# Shaping a helical minibinder for a Moraxella hydrolase family protein

A leucine flanked by charged and aromatic neighbours marks this site on the target, a fumarylacetoacetate hydrolase family protein from Moraxella.

Target sequence: MKHVIFKDGSTAPVNNIYCIGRSYAEHISELGNVPTGEPLVFLKPTTALSTDDTLRLPNYSEDIHHEVELVIYISEDVADDRTPDLSCILGYGIGLDLTARDIQNALKAKGMPWTTAKGFRDGAWLSILTKGIPTTHQISLTVNGDIRQDDSTDKLLFDMTYQLNFLHEKFGLRQGDIIYTGTPKGVSRLVSGDTLIARLDAESYTIHIA

Starting binder: QTLKEILKEMLEILMEAFDEVIEEDRENPSEEAKEASQELREMMRIVLAMLYQAALENGENVNV

Predicted starting complex, target first:
């Protein structure tokens, strides 16, 4: 069973890993896709979750991209008739929604599900979490010293309240669900040997690509 | 000019306005700026829905 780690040393089990796509307007334009009026949602298997400082890329893709995202952890089961709000969040952190872009593009062209492009082992990296409700946060990613992504969560087109209501309406939010809330522009390819620094405000996390 | 082209231009205008309101709110936080950004989010969501519907009616491949 996979767990998240909070800064106070406590741990908690992971239930579903929800990922929200196309939640930042500039990222939608960057990928050249025909946008939808709703966010995209997909799941990653819990075996994709990594809290390690070294990630291994899948051998069946040559085009793995980073996607830095604010990640939130759901505190308790939300009753089906309740409207969730930010008080449903136990904690938050920074994560990487790794994507096999070559595979994703092939699946998109055929209208197929993205599971093999998103759900691979180490495809969901996650930092230690801060207990509390997130506010506006700065998120960024550098690769080998070069800033690739750098933005703020106030740029979310589908903000966290929208995402909570969307996911609860469609699926039902439960204790232990984590939500990768989407990535800003600047996604790019990773290769073995890359050193990444993910930042959440003033906090930095170094990740090595094996 | 097609409906799709008009909607894309509208989206670009709304995105620029949204970025300006967000930058103003960062520099001088205000309830007015937060309300404006929320209204712009709602308008952008509507335009995106219209773009999606237009793509479906033309038989385009809409990758979700």
């Amino acid at each position: 069973m996979k767990h998240v780690i909070f800064k106070d040393g406590s741990t908690a089990p992971v239930n579903n890993i929800y990922c929200i796509g196309r939640s930042y307007a500039e990222h939608i334009s960057e990928l050249g896709n025909v946008p939808t009026g709703e966010p995209l949602v997909f799941l990653k298997p819990t075996t994709a979750l990594s809290t390690d400082d070294t990630l291994r890329l899948p051998n069946y893709s040559e085009d793995i991209h980073h996607e830095v995202e604010l990640v939130i952890y759901i505190s308790e089961d939300v009753a089906d008739d309740r409207t969730p709000d930010l008080s449903c969040i136990l904690g938050y952190g920074i994560g990487l929604d790794l994507t096999a872009r070559d595979i994703q593009n092939a699946l998109k062209a055929k209208g197929m599900p993205w599971t093999t492009a998103k759900g691979f082992r180490d495809g969901a990296w996650l930092s230690i979490l801060t207990k509390g409700i997130p506010t506006t946060h700065q998120i960024s990613l550098t690769v080998n010293g070069d800033i690739r992504q750098d933005d703020s969560t106030d740029k979310l087109l589908f903000d966290m309240t929208y995402q909570l209501n969307f996911l609860h309406e469609k699926f039902g939010l439960r204790q232990g669900d984590i939500i990768y809330t989407g990535t800003p522009k600047g996604v790019s390819r990773l290769v073995s040997g890359d050193t990444l620094i993910a930042r959440l405000d003033a906090e930095s996390y170094t990740i090595h690509i094996a | 000019q097609t409906l799709k082209e008009i909607l894309k231009e509208m989206l670009e205008i709304l995105m620029e306005a949204f970025d300006e309101v967000i930058e103003e709110d960062r520099e001088n936080p205000s309830e007015e700026a937060k309300e404006a950004s929320q209204e712009l989010r709602e308008m952008m969501r509507i335009v995106l829905a219209m773009l999606y519907q237009a793509a479906l009616e033309n038989g385009e491949n809409v990758n979700v």

That leucine, target L157, meets the second helix of the 64-residue binder, while the first helix lies against target A25, E26, D154 and K155. All structures and binding changes here are computed, not measured.

## Step 1: L to F at position 11, A to S at position 49

Binder L11, in the first helix, has no steady contact, and A49, in the second, grazes target G37. Is this variant better, worse or tied with the start?

Prediction: Better, and it becomes the running best. F11 packs against target A25 and L157, binder L48 gains target F158, and S49 still grazes G37. The larger ring plausibly fills a hydrophobic gap, though neither mutation is tested alone.

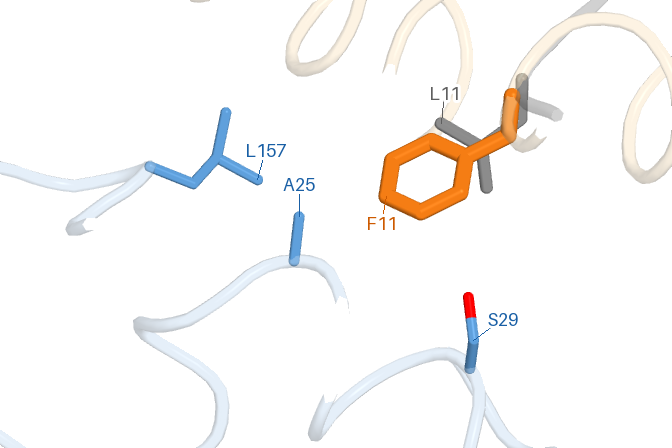
L to F at position 11, with the old side chain gray, the new one orange, and target A25, S29 and L157 blue. Here and below, any dashes link polar atoms that lie close in one sampled model; the text goes by what most predictions agree on, which may be fewer bonds.

## Step 2: D to L at position 19, M to Q at position 43

Binder D19 forms a salt bridge with target K155 but sits near the similarly charged E26. Binder M43 has no steady partner. Is this a gain, a loss or neutral?

Prediction: A gain, and both mutations carry forward. L19 rests against target E26 and K155, while Q43 stays off the interface. Removing charge repulsion may outweigh losing the salt bridge, binder I22's contact with K155 and binder R26's hydrogen bond to target S152.

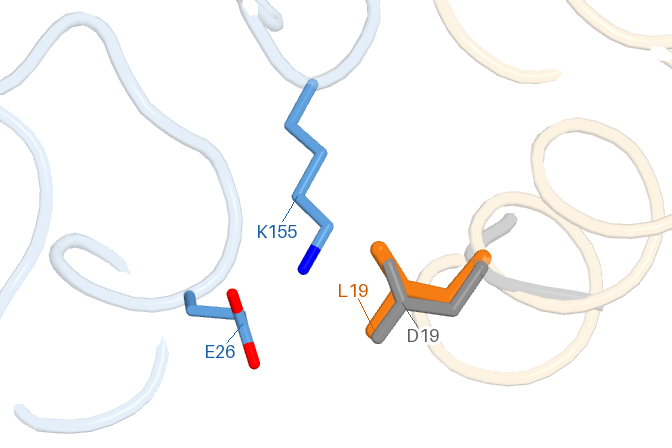
D to L at position 19, beside target E26 and K155.

## Step 3: R to A at position 45, L to V at position 51, V to L at position 64

Binder R45 lies against target L157, F158 and Y162, bonds to L157's backbone and pairs with D159. Binder L51 brushes target V34, and the terminal V64 meets target L40 and W114. Does binding strengthen?

Prediction: No, it weakens, so the running best stands. A45 and V51 only skim the target, and binder F11 loses L157. L64 meets target P35 and L40 and bonds to R22 through its backbone. Alanine probably leaves the hydrophobic patch uncovered.

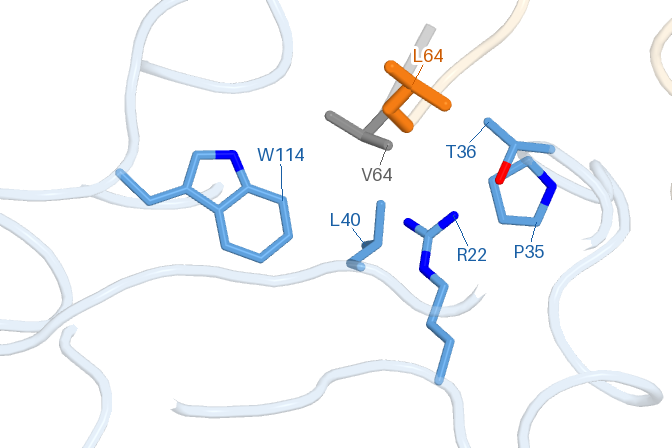
V to L at position 64, near target R22, P35 and L40.

## Step 4: K to Y at position 4, F to G at position 18, I to K at position 22

Binder K4 grazes target V34, F18 contacts target A25 and K155, and I22 meets target D154. Do these mutations raise binding?

Prediction: They don't; they lower it sharply and are dropped. No reliable bound arrangement emerges. Glycine removes the ring and may loosen the helix, while the new lysine could repel target K155.

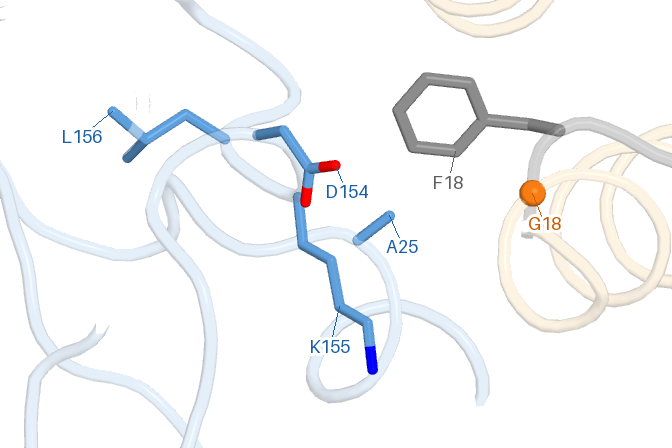
F to G at position 18, near target A25 and K155.

## Step 5: E to A at position 20, R to I at position 45

Binder E20 lacks a steady contact, while R45 makes both polar and nonpolar contacts around target L157. Better, worse or a tie?

Prediction: A tie, leaving the running best unchanged. A20 stays uninvolved. I45 gives up the hydrogen bond and salt bridge but still covers target L157, F158 and Y162, suggesting that packing matters more than charge here.

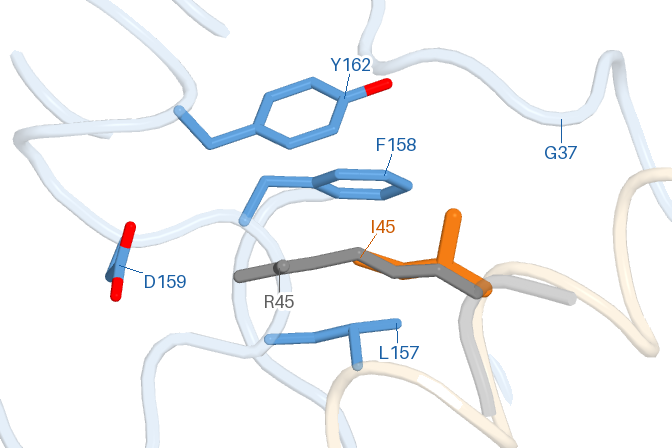
R to I at position 45, beside target L157, F158 and Y162.

## Step 6: F to K at position 18, Y to T at position 52

Binder F18 sits against target A25 and K155, and binder Y52 against target T36. Gain, loss or neutral?

Prediction: A large loss, and neither mutation is kept. The binder cannot be placed with confidence. One possible cause is the exchange of a nonpolar ring for a positive charge beside target K155.

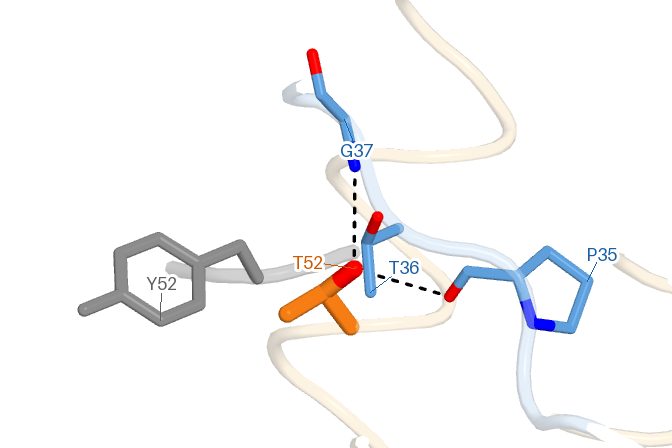
Y to T at position 52, near target P35, T36 and G37.

## Step 7: F to H at position 11, E to S at position 12, L to I at position 48

Binder F11 now touches target I28, S29 and L157, E12 grazes target S29, and L48 meets target I28 and F158. Does stronger binding result?

Prediction: No, binding weakens greatly, and the variant is discarded. H11 only brushes I28 and S29, S12 loses contact, and I48 trades F158 for target P35 and G37. Poorer hydrophobic packing at 11, 48 or both is the likely reason.

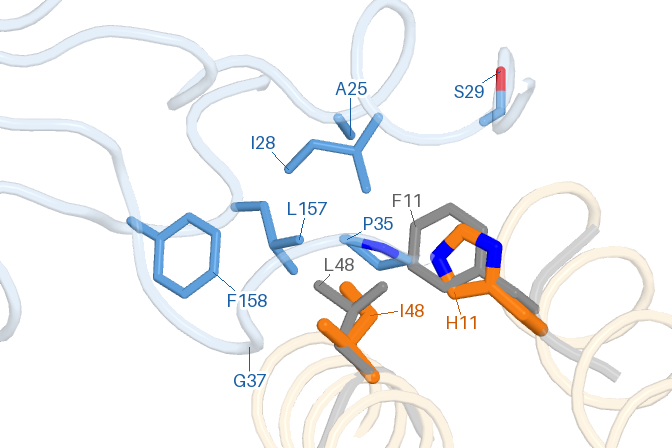
L to I at position 48 and F to H at position 11, near target I28, S29 and F158.

## Step 8: K to R at position 4, R to I at position 45, Y to E at position 52

Binder K4 skims target V34, R45 covers the patch around target L157, and Y52 rests on target T36. Does this combination raise binding?

Prediction: It does, and all three join the running best. R4 has no steady contact, I45 covers the patch, and binder L51 gains target P35. E52 keeps T36 and hydrogen-bonds to the backbone of target G37. Since I45 appeared in a tie earlier, that bond is a plausible but unisolated explanation.

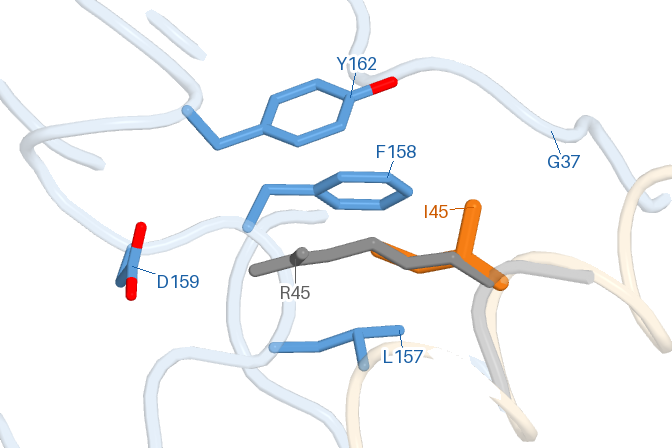
R to I at position 45, with target L157, F158, D159 and Y162.

## Step 9: K to T at position 8, E to A at position 24, V to F at position 64

In the running best, binder K8, E24 and V64 all lack steady contacts. Is the variant better, worse or tied?

Prediction: Tied, and not adopted. T8 and A24 remain uninvolved. F64 reaches target L40 and W114 and bonds to N33 through its backbone, so contacts don't explain the tie.

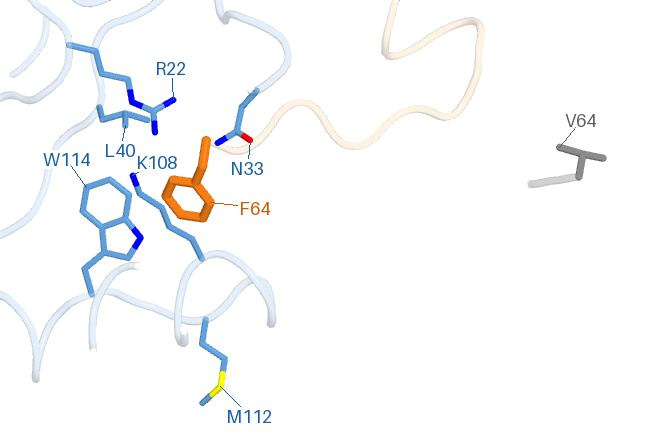
V to F at position 64, near target N33, L40 and W114, with the old binder overlaid on the new pose.

## Step 10: L to I at position 51, V to F at position 64

Binder L51 leans on target P35, while binder V64 is unengaged. Is binding gained, lost or unchanged?

Prediction: About unchanged, so the running best stays. I51 preserves the P35 contact, as might be expected of a similar side chain. F64 meets target T36, L40 and W114, and its backbone bonds to R22 and K108, without evident benefit.

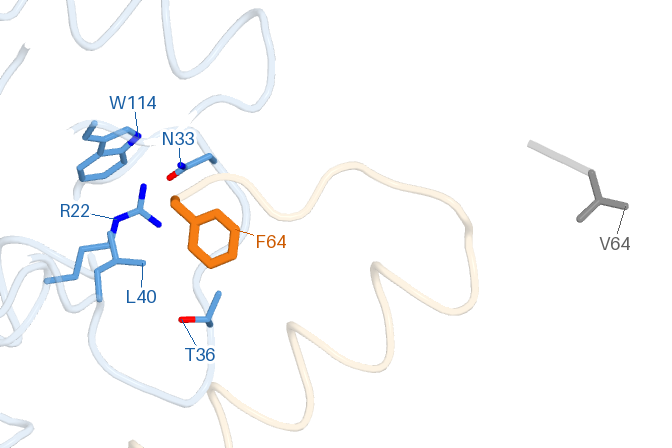
V to F at position 64, near target R22, T36 and W114, with the old binder overlaid on the new pose.

## Step 11: N to G at position 63, V to F at position 64

Neither binder N63 nor V64 holds the target steadily. Does changing both bring stronger binding?

Prediction: No; it roughly matches the running best, which remains. G63's backbone bonds to target R22 and V34, F64 touches target K108 and W114, and binder E12 bonds to target S29. Ordering a flexible tail may cost as much as these contacts return.

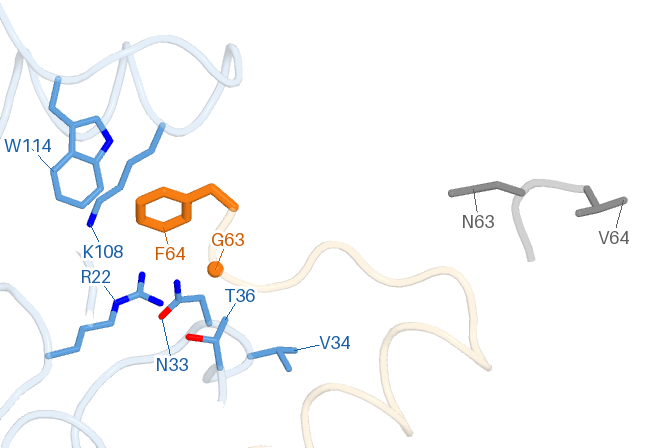
N to G at position 63 and V to F at position 64, near target R22, V34 and W114, with the old binder superimposed.

## Step 12: F to Y at position 18, E to M at position 52

Binder F18 contacts target A25 and K155, and binder E52 engages target T36 and G37. Do these mutations raise binding?

Prediction: They don't; it falls steeply, and both are dropped. Y18 bonds to target D154's backbone, while binder R41 loses its bonds to the D154 and L156 backbone and pairs with target D159. M52 keeps T36 but loses the G37 bond. The added hydroxyl may displace R41, though either mutation could be responsible.

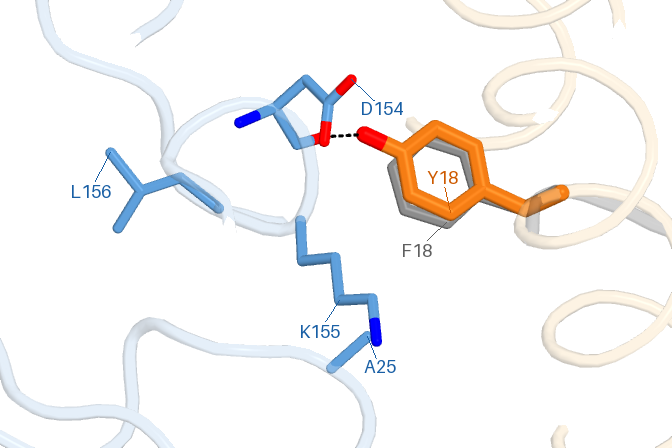
F to Y at position 18, beside target A25, D154 and K155.

## Step 13: E to A at position 20, V to F at position 64

Binder E20 and V64 have no lasting target partners. Better, worse or a tie?

Prediction: A tie, and neither is retained. A20 stays unengaged, while F64 lies against target R22, L40 and W114, with a backbone bond to N33. Its changing partners across variants suggest a mobile chain end.

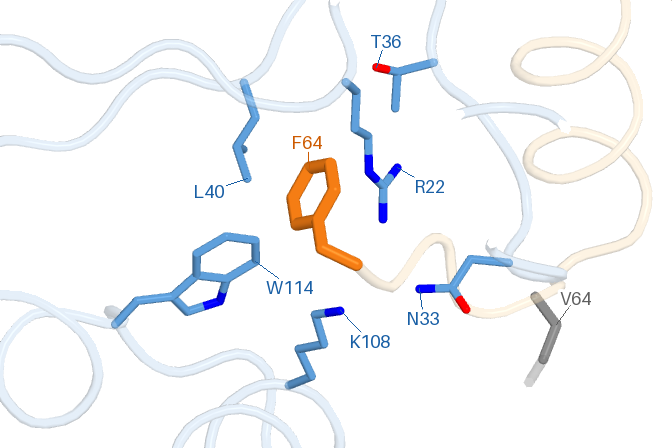
V to F at position 64, near target R22, L40 and W114, with the old binder superimposed.

## Step 14: F to Y at position 18, Q to M at position 38, E to R at position 52

Binder F18 meets target A25 and K155, Q38 grazes target D159, and E52 holds the target loop at T36 and G37. Gain, loss or neutral?

Prediction: A large loss, so the running best holds. Y18 retains only A25, M38 has no steady contact, and R52 forms salt bridges with target E38 and E169. The binder shifts, pulling F11 off target I28 and S29 and M15 off target E26. The new contacts apparently cannot compensate.

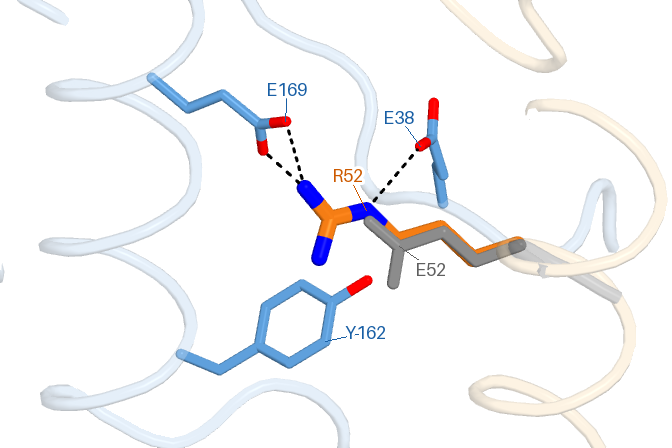
E to R at position 52, near target E38 and E169, with the old binder overlaid on the new pose.

## Step 15: E to Q at position 9, V to F at position 64

Binder E9 and V64 make no steady contact. Does binding strengthen?

Prediction: No; it stays about level, and neither mutation carries forward. Q9 remains uninvolved, and F64 touches target L40, with a backbone bond to R22. Binder R4 gains target V34 while L51 loses target P35, perhaps an even trade.

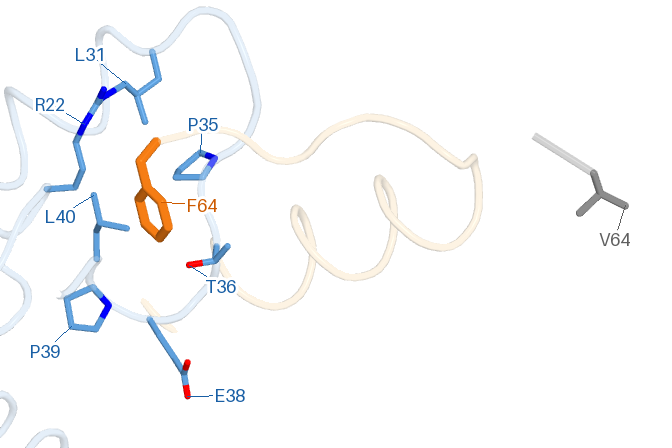
V to F at position 64, near target R22, P35 and L40, with the old binder superimposed.

## Step 16: F to W at position 11, R to E at position 41

Binder F11 rests on target I28 and S29. Binder R41 touches target L157 and bonds to the backbone of D154 and L156. Does this pair raise binding?

Prediction: It doesn't; it lowers it greatly and is discarded. No dependable pose is found. Tryptophan may be too bulky, and glutamate cannot donate arginine's hydrogen bonds.

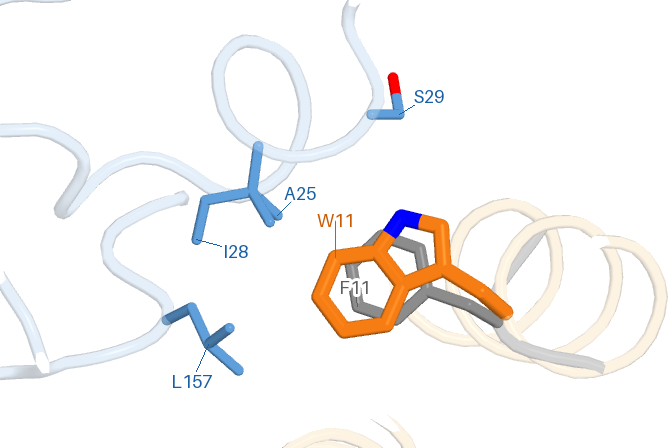
F to W at position 11, laid onto the earlier design's pose, near target I28, S29 and L157.

## What does this target want from a binder?

The overall best comes from step 8, carries the mutations of steps 1, 2 and 8, and is predicted to bind far better than the start.

Final sequence: QTLREILKEMFEILMEAFLEVIEEDRENPSEEAKEASQELREQMIIVLSMLEQAALENGENVNV

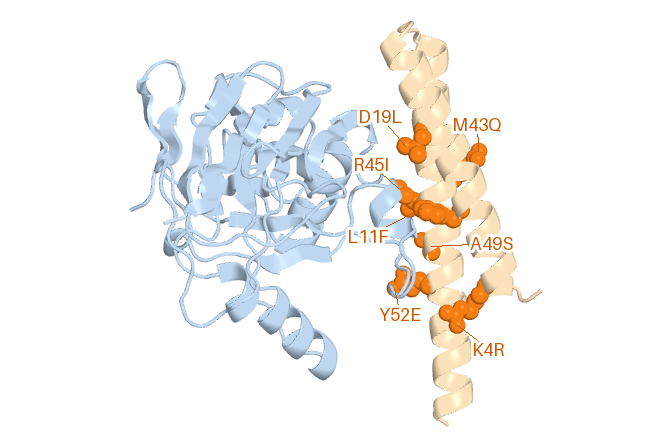
The final complex, with the target pale blue, the binder pale orange and side chains changed from the start as orange spheres.

On the binder's first helix, the predictions favor phenylalanine at 11 and 18 and an uncharged leucine at 19. With M15, these cover the target helix from A25 to S29 and reach target K155. On the second helix, they favor R41 and E52 for hydrogen bonds to the target backbone, with I45 and L48 supplying nonpolar bulk around target F158.

They argue against alanine at 45, histidine or tryptophan at 11, reversed charges at 41 or 52, and replacing F18 even with tyrosine, although each was tested only alongside other mutations. Extra contacts at the binder's tail bring no predicted gain.